The target is the UPF0235 protein E2A64_00925 from Hyphomicrobiales.

Target sequence: MTRLEGRIRFEVRLTPNAGRDEVSGLGEDADGKPHLKIRVTAIPEKGKANKALIALLSKSLRVPKGAIAIVSGETNRVKTLEIEGQPAEIETALNELVAG

Starting nanobody binder, numbered sequentially along its chain: QVQLVESGGGLVQAGGSLRLSCAASGNISGWYTVGWYRQTPGSQRELVATIVGAGRRPAGNTNYVDSVKGRFTISGDNAKNTVYLQMSSLKPEDTAVYYCNLKITPSGSDDLYNYWGQGTQVTVSS

Modelled complex:
Amino acid sequence: MTRLEGRIRFEVRLTPNAGRDEVSGLGEDADGKPHLKIRVTAIPEKGKANKALIALLSKSLRVPKGAIAIVSGETNRVKTLEIEGQPAEIETALNELVAG
Amino acid sequence: QVQLVESGGGLVQAGGSLRLSCAASGNISGWYTVGWYRQTPGSQRELVATIVGAGRRPAGNTNYVDSVKGRFTISGDNAKNTVYLQMSSLKPEDTAVYYCNLKITPSGSDDLYNYWGQGTQVTVSS
Repeated sequence: MTRLEGRIRFEVRLTPNAGRDEVSGLGEDADGKPHLKIRVTAIPEKGKANKALIALLSKSLRVPKGAIAIVSGETNRVKTLEIEGQPAEIETALNELVAG
Repeated sequence: QVQLVESGGGLVQAGGSLRLSCAASGNISGWYTVGWYRQTPGSQRELVATIVGAGRRPAGNTNYVDSVKGRFTISGDNAKNTVYLQMSSLKPEDTAVYYCNLKITPSGSDDLYNYWGQGTQVTVSS
């Protein structure tokens, strides 16, 4: 993940049609780059699965939905997200979320 | 600047065990992958095992090359900023220099950076 001015950027691998909504920890791509793994029950229609992703992260991190944006890869399973707010606090929340 | 220091290599008889350690110095933030690689003379470095971490907690998904599955275990110690490779049922074919690798995206960058340790020799005698 990358700390930016007033926001944090990170990668998510989204699995739709899952048995439950959950944050599944960290994975890595073929080059060894880490990403957050997320499962949602929503069907893989891009608007529904993406909306469920934002809702799950908003609840899990206790941030407003409006603070969360998909900035790249809206149609891909691996997406780039940004969350507006204090980067150190959001990073701490993300790290606690993947550890638990 | 991150520095990696490996330790725990040495000479061991076939069927024996060794535990390699990779200690990181400096502050590591964000998400990262720690890997163990090995290299024999005349060959490229080969991936052995990886573990994904967050902050100072090297815990998450692990991956292994098929030739070491069931024999090697990669793990992290959250309190010590250290990653281990437990090697069991060692074979002469495991003889190599073992390198620790850290892959991380630093703050303010989208680029994946690689840091390497100096390597530690593992020699398995028949």

Every structure and outcome here was computed by a prediction model, and real binding may differ.

## Step 1: position 107

If S107→F were made, binding would probably be compromised. In the binder's CDR3, S107 had only grazed target R3, whereas the phenylalanine lay against target I8, F10, E91 and L94. But binder G30 and G108 lost their backbone hydrogen bonds to target E91 and R3, and binder W31 left target M1. Accommodating the ring apparently cost more than it earned.

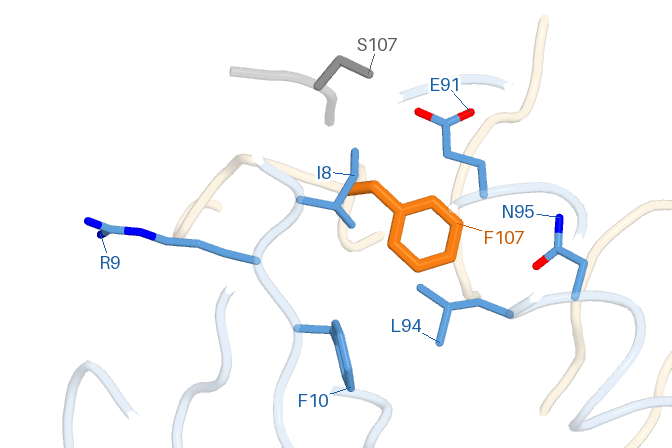
S107→F near target I8, F10, E91 and L94, with the old binder laid onto the new pose; old side chain gray, new one orange, target residues blue. In every panel, a dashed line is a polar contact in that particular model; the discussion ignores those that don't recur across predictions.

## Step 2: positions 29 and 107

Variant S29→H + S107→Y was predicted to be strongly affinity-lowering. The serines, in CDR1 and CDR3, had brushed target E91 and R3 respectively. The variant had no reliable binding pose, so neither replacement could be singled out.

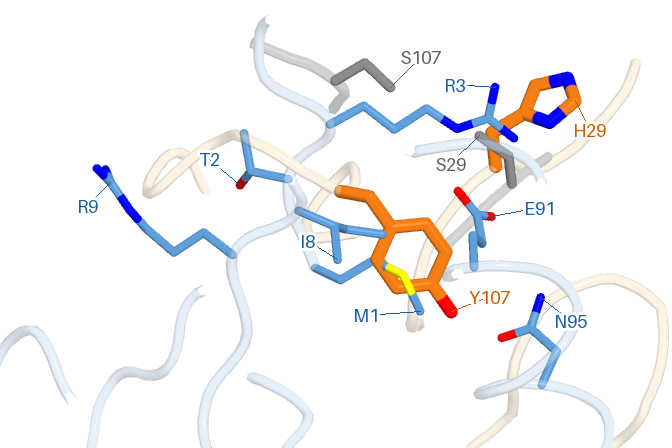
S29→H + S107→Y laid onto the earlier pose, near target R3, I8 and E91.

## Step 3: positions 110 and 112

Here was my read on D110→G + L112→Y: probably a loss in affinity. The glycine gave up a CDR3 salt bridge to target R9. The tyrosine kept leucine's contact with target K33 and added P34, but binder G108 lost its backbone bond to target R3. Either replacement could have been responsible.

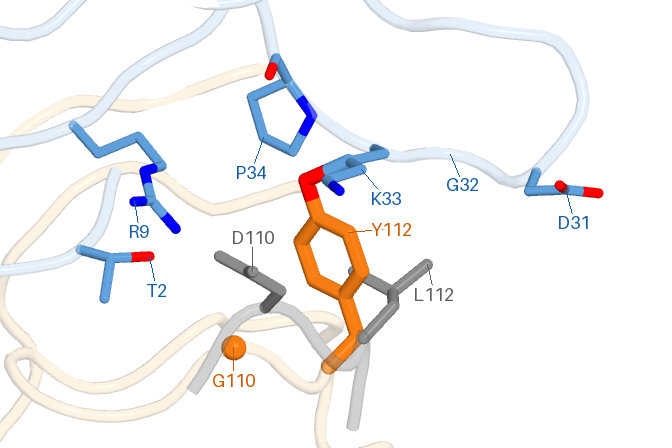
D110→G + L112→Y with target T2, R9, K33 and P34.

## Step 4: positions 54 and 55

The expected consequence of A54→R + G55→N was greatly weakened binding. In CDR2, A54 had rested against N95 on a target helix, with G55 just brushing it. No dependable pose emerged, perhaps because this spot lacked room for larger side chains.

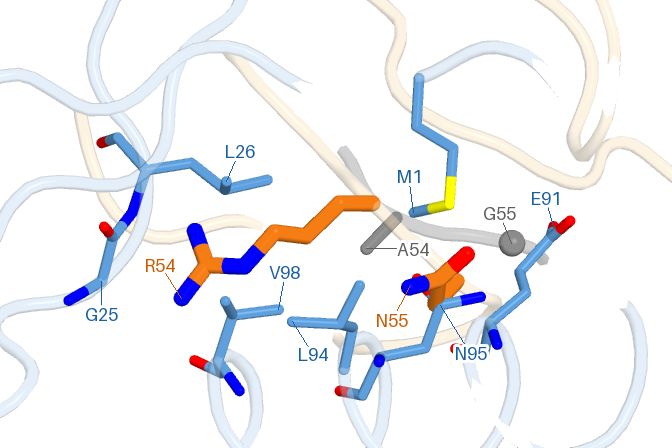
A54→R + G55→N laid onto the earlier pose, near target L94, N95 and V98.

## Step 5: positions 105 and 107

When T105→Y + S107→W was introduced into the baseline, the best design so far, predicted binding fell sharply. Both CDR3 residues had made only glancing contact. The tyrosine now met target K33 and P34, while the tryptophan occupied the patch phenylalanine had found and hydrogen-bonded to target E91. Despite some other gains, binder W31, V52 and K103 lost contact with target M1, P34 and G32 respectively. Again, bulk seemed to disturb the existing fit.

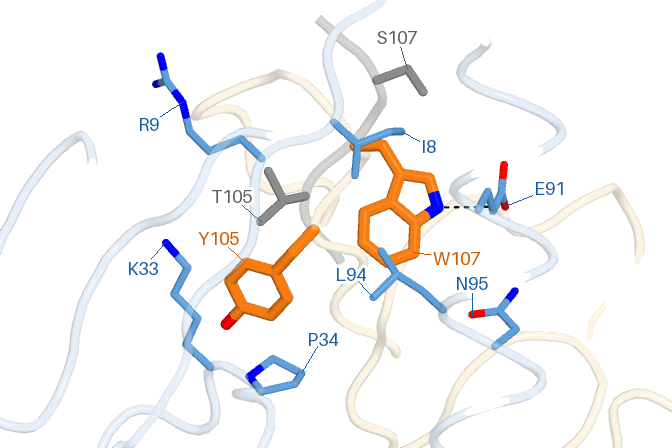
T105→Y + S107→W near target I8, K33, P34 and E91, with the old binder laid onto the new pose.

## Step 6: positions 30 and 110

If G30→Y + D110→S were made, binding would probably suffer. In CDR1, the tyrosine leaned on target E91 in place of glycine's backbone hydrogen bond, and the serine forfeited the salt bridge to target R9. New backbone bonds from binder S29 to target N95 and binder A59 to target L26 apparently did not compensate.

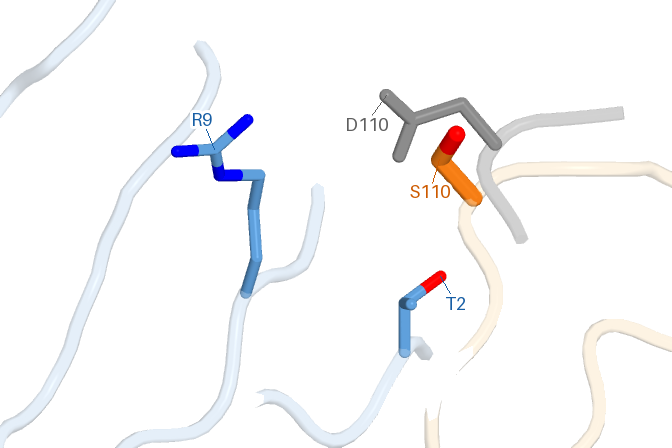
D110→S with target T2 and R9.

## Step 7: position 112

Variant L112→K was predicted to lower affinity substantially. Leucine had lain against target K33, but lysine found no stable contact, plausibly because like charges repel. The effect spread through CDR3: binder K103, S109 and D110 lost their contacts with target G32, T2 and R9 respectively.

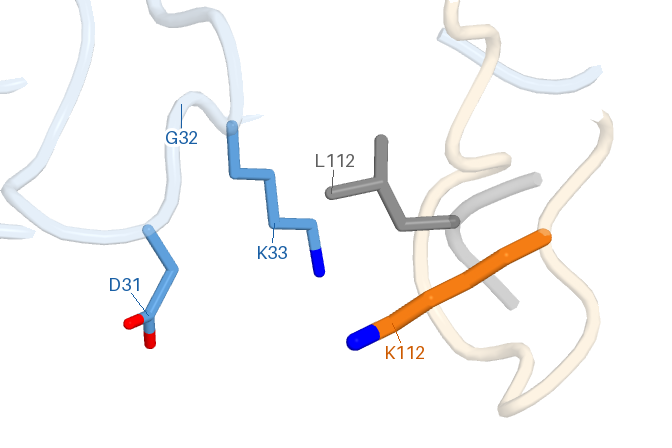
L112→K with target D31, G32 and K33.

## Step 8: position 30

My read on G30→R was a probable large loss in affinity. Arginine beside target E91 might suggest a salt bridge, yet it hardly reached the glutamate, and glycine's backbone bond disappeared. With the tyrosine result, this suggested that the loop needed glycine's small size or backbone freedom.

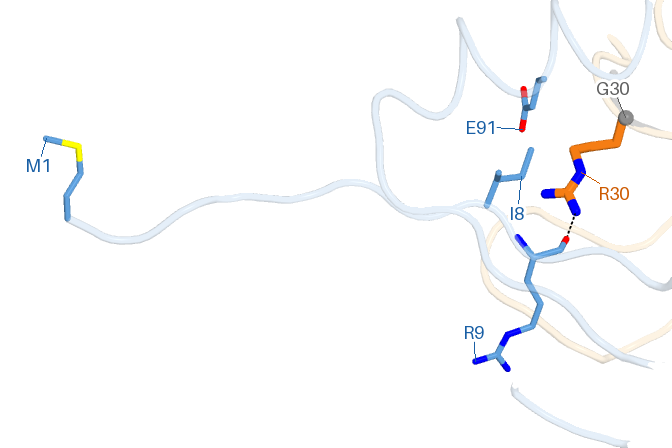
G30→R with target M1, I8, R9 and E91.

## Step 9: position 29

The expected consequence of S29→H was strengthened binding, and it became the baseline. Serine had grazed target E91; histidine lightly touched both E91 and R3. Its ring can donate and accept hydrogen bonds, which may suit that mixed-charge site, though such faint contacts explained little. The result also pointed toward Y107 as the likelier trouble in step 2.

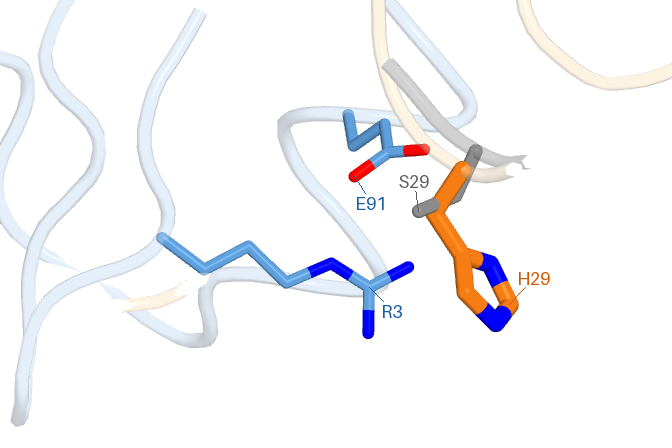
S29→H with target R3 and E91.

## Step 10: positions 34 and 107

When V34→M + S107→D entered the baseline, modelled binding improved, and both were carried forward. Binder position 34, in CDR1, had no lasting target contact before or after. The aspartate settled against target R3 and hydrogen-bonded to its backbone, while binder H29 now sat firmly against target R3 and E91. A short acidic side chain plausibly suited this basic neighbor better than the aromatics had, although an indirect contribution from methionine remained possible.

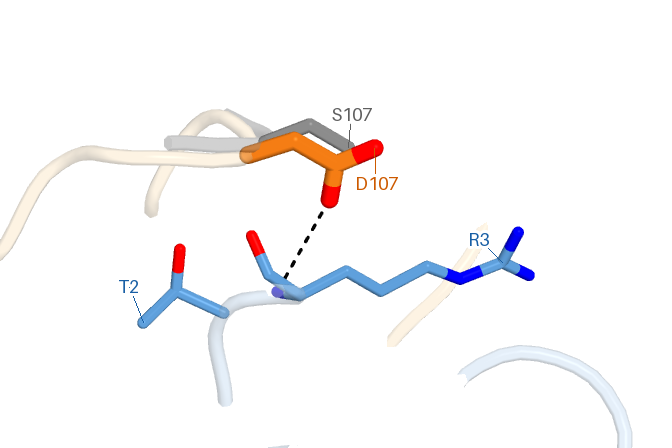
S107→D with target T2 and R3.

## Step 11: position 30

If G30→R were made on this new baseline, binding would probably be badly compromised. Where glycine had bonded to target E91, arginine left the complex without a trustworthy pose. Having histidine next door did not rescue it.

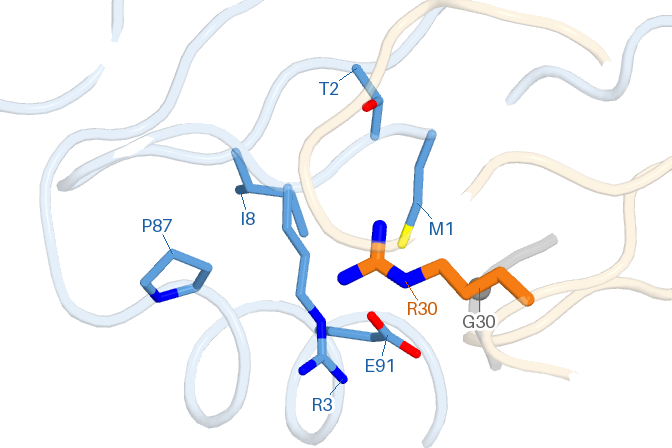
G30→R laid onto the earlier pose, near target M1, R3 and E91.

## Step 12: positions 108 and 112

Variant G108→S + L112→R was computed to be strongly affinity-lowering. Glycine's backbone had bonded to both target T2 and R3; serine managed a bond to the R3 backbone only. Arginine, like lysine, lost touch with target K33. Binder D107 and S109 also lost their bonds to target R3 and T2, and binder H29 loosened from target E91. Charge repulsion fitted again, but the serine may have shared the blame.

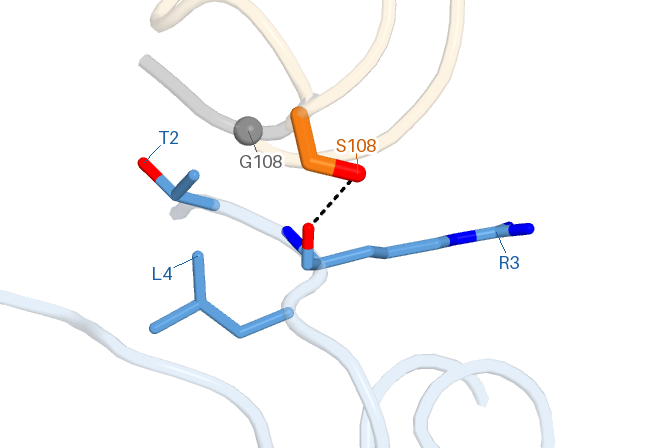
G108→S with target T2, R3 and L4.

## Step 13: positions 33 and 109

I read T33→Y + S109→G as probably a major loss in affinity. In CDR1, T33 had hydrogen-bonded to the backbone of target G32, and in CDR3, the S109 backbone had bonded to target T2. No credible pose remained. Tyrosine may have crowded a short-range contact, or glycine may have loosened the loop.

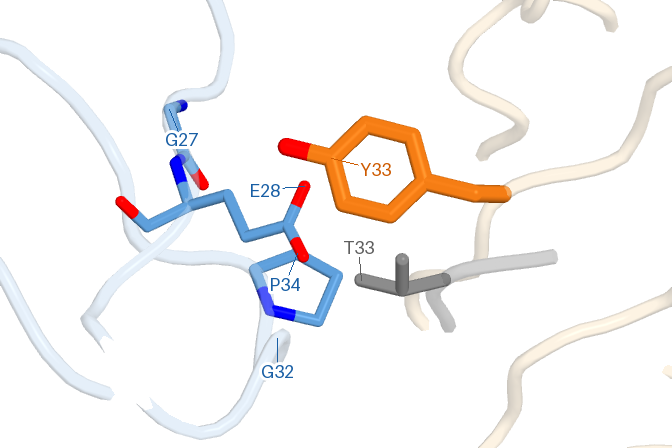
T33→Y with target G27, E28, G32 and P34.

## Step 14: position 112

The predicted consequence of L112→F was weakened binding. The ring extended leucine's contact with target K33 to G32 and P34. Meanwhile binder T50 and D110 lost hydrogen bonds to target E28 and K33, and binder K103 left target G32. As with tyrosine, a wider footprint seemed to come at the expense of other contacts.

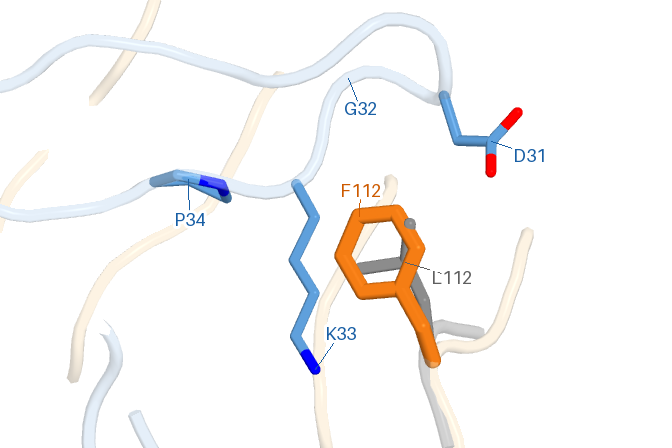
L112→F with target D31, G32, K33 and P34.

## Step 15: position 106

When P106→Y was introduced into the baseline, predicted binding weakened. Proline's backbone had bonded to target T2, which tyrosine scarcely contacted. Binder T105 gained a bond to target M1, but binder D107, G108 and D110 lost bonds to target R3, T2 and K33 respectively. Proline's rigidity may have been holding CDR3 in shape.

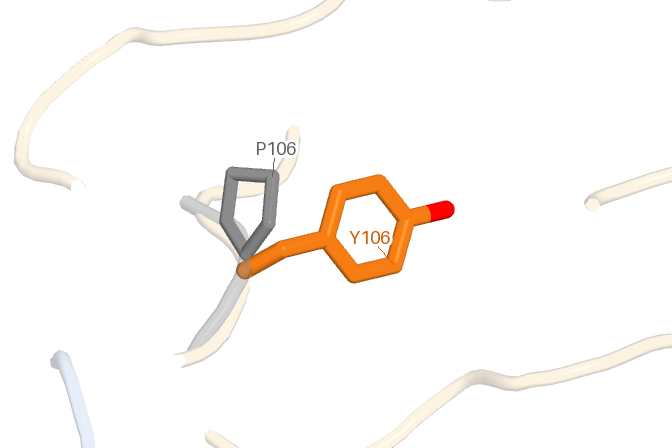
P106→Y, with no target residue close enough to be drawn.

## Step 16: positions 50 and 109

If T50→Y + S109→L were made, binding would probably be about the same, so the baseline stayed. In CDR2, tyrosine preserved threonine's hydrogen bond to target E28 and also lay against it. Leucine preserved the bond to target T2, which used the binder's backbone and so presumably did not need serine.

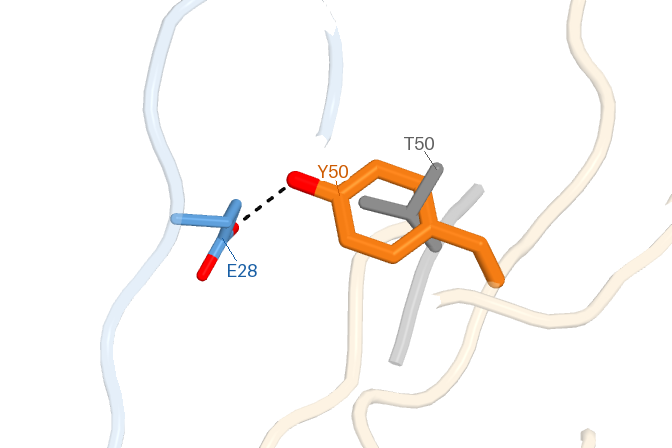
T50→Y with target E28.

## Step 17: positions 53 and 111

Variant G53→F + D111→E was predicted to be affinity-enhancing, and both were kept. Binder position 53, in CDR2, only skimmed target L26 before and after, and position 111, in CDR3, made no persistent contact. Binder L112 gained contact with target D31, while binder D110 lost its backbone bond to target K33. These contacts did not explain the gain.

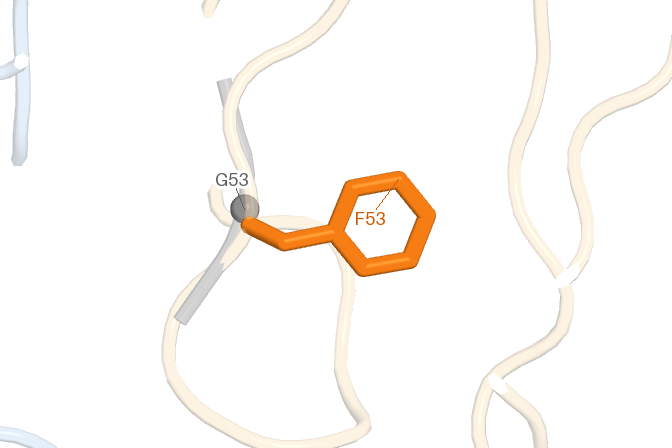
G53→F, with no target residue close enough to be drawn.

## What the predictions favored

The best design carried S29→H + V34→M + G53→F + S107→D + D111→E. It was predicted to bind far better than the starting nanobody, with a confidently modelled interface.

Its sequence: QVQLVESGGGLVQAGGSLRLSCAASGNIHGWYTMGWYRQTPGSQRELVATIVFAGRRPAGNTNYVDSVKGRFTISGDNAKNTVYLQMSSLKPEDTAVYYCNLKITPDGSDELYNYWGQGTQVTVSS

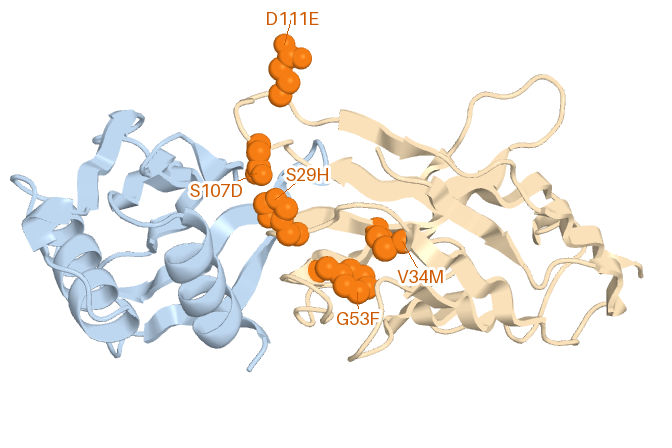
The final complex, with the target pale blue, the binder pale orange and the side chains that differ from the start as orange spheres.

So what did this target want? The apparent anchor, never replaced, was binder W31, a large aromatic nestled among target M1, F10, L26, P34, H35, L36 and L94 and hydrogen-bonded to N95. Beside it, the predictions favored glycine at binder position 30 and histidine at 29, which finally hydrogen-bonded to both target R3 and E91.

Along the strand carrying target T2 and R3, they favored a CDR3 rich in backbone hydrogen bonds: proline at 106, a short polar residue such as aspartate at 107, and glycine at 108, with 109 tolerating leucine. Against target D31 and K33, they preferred a medium-sized aliphatic residue, binder L112.

Elsewhere, the binder kept hydrogen-bonding side chains at 33, facing target G32, and at 50 and 63, facing target E28. Hydrophobic V52 covered target L26 and P34, and small A54 met target N95.

The predictions argued against bulky residues at binder position 30, aromatics at 106, 107 and 112, and positive charge at 112. Above all, they disfavored new side-chain packing bought at the cost of established hydrogen bonds.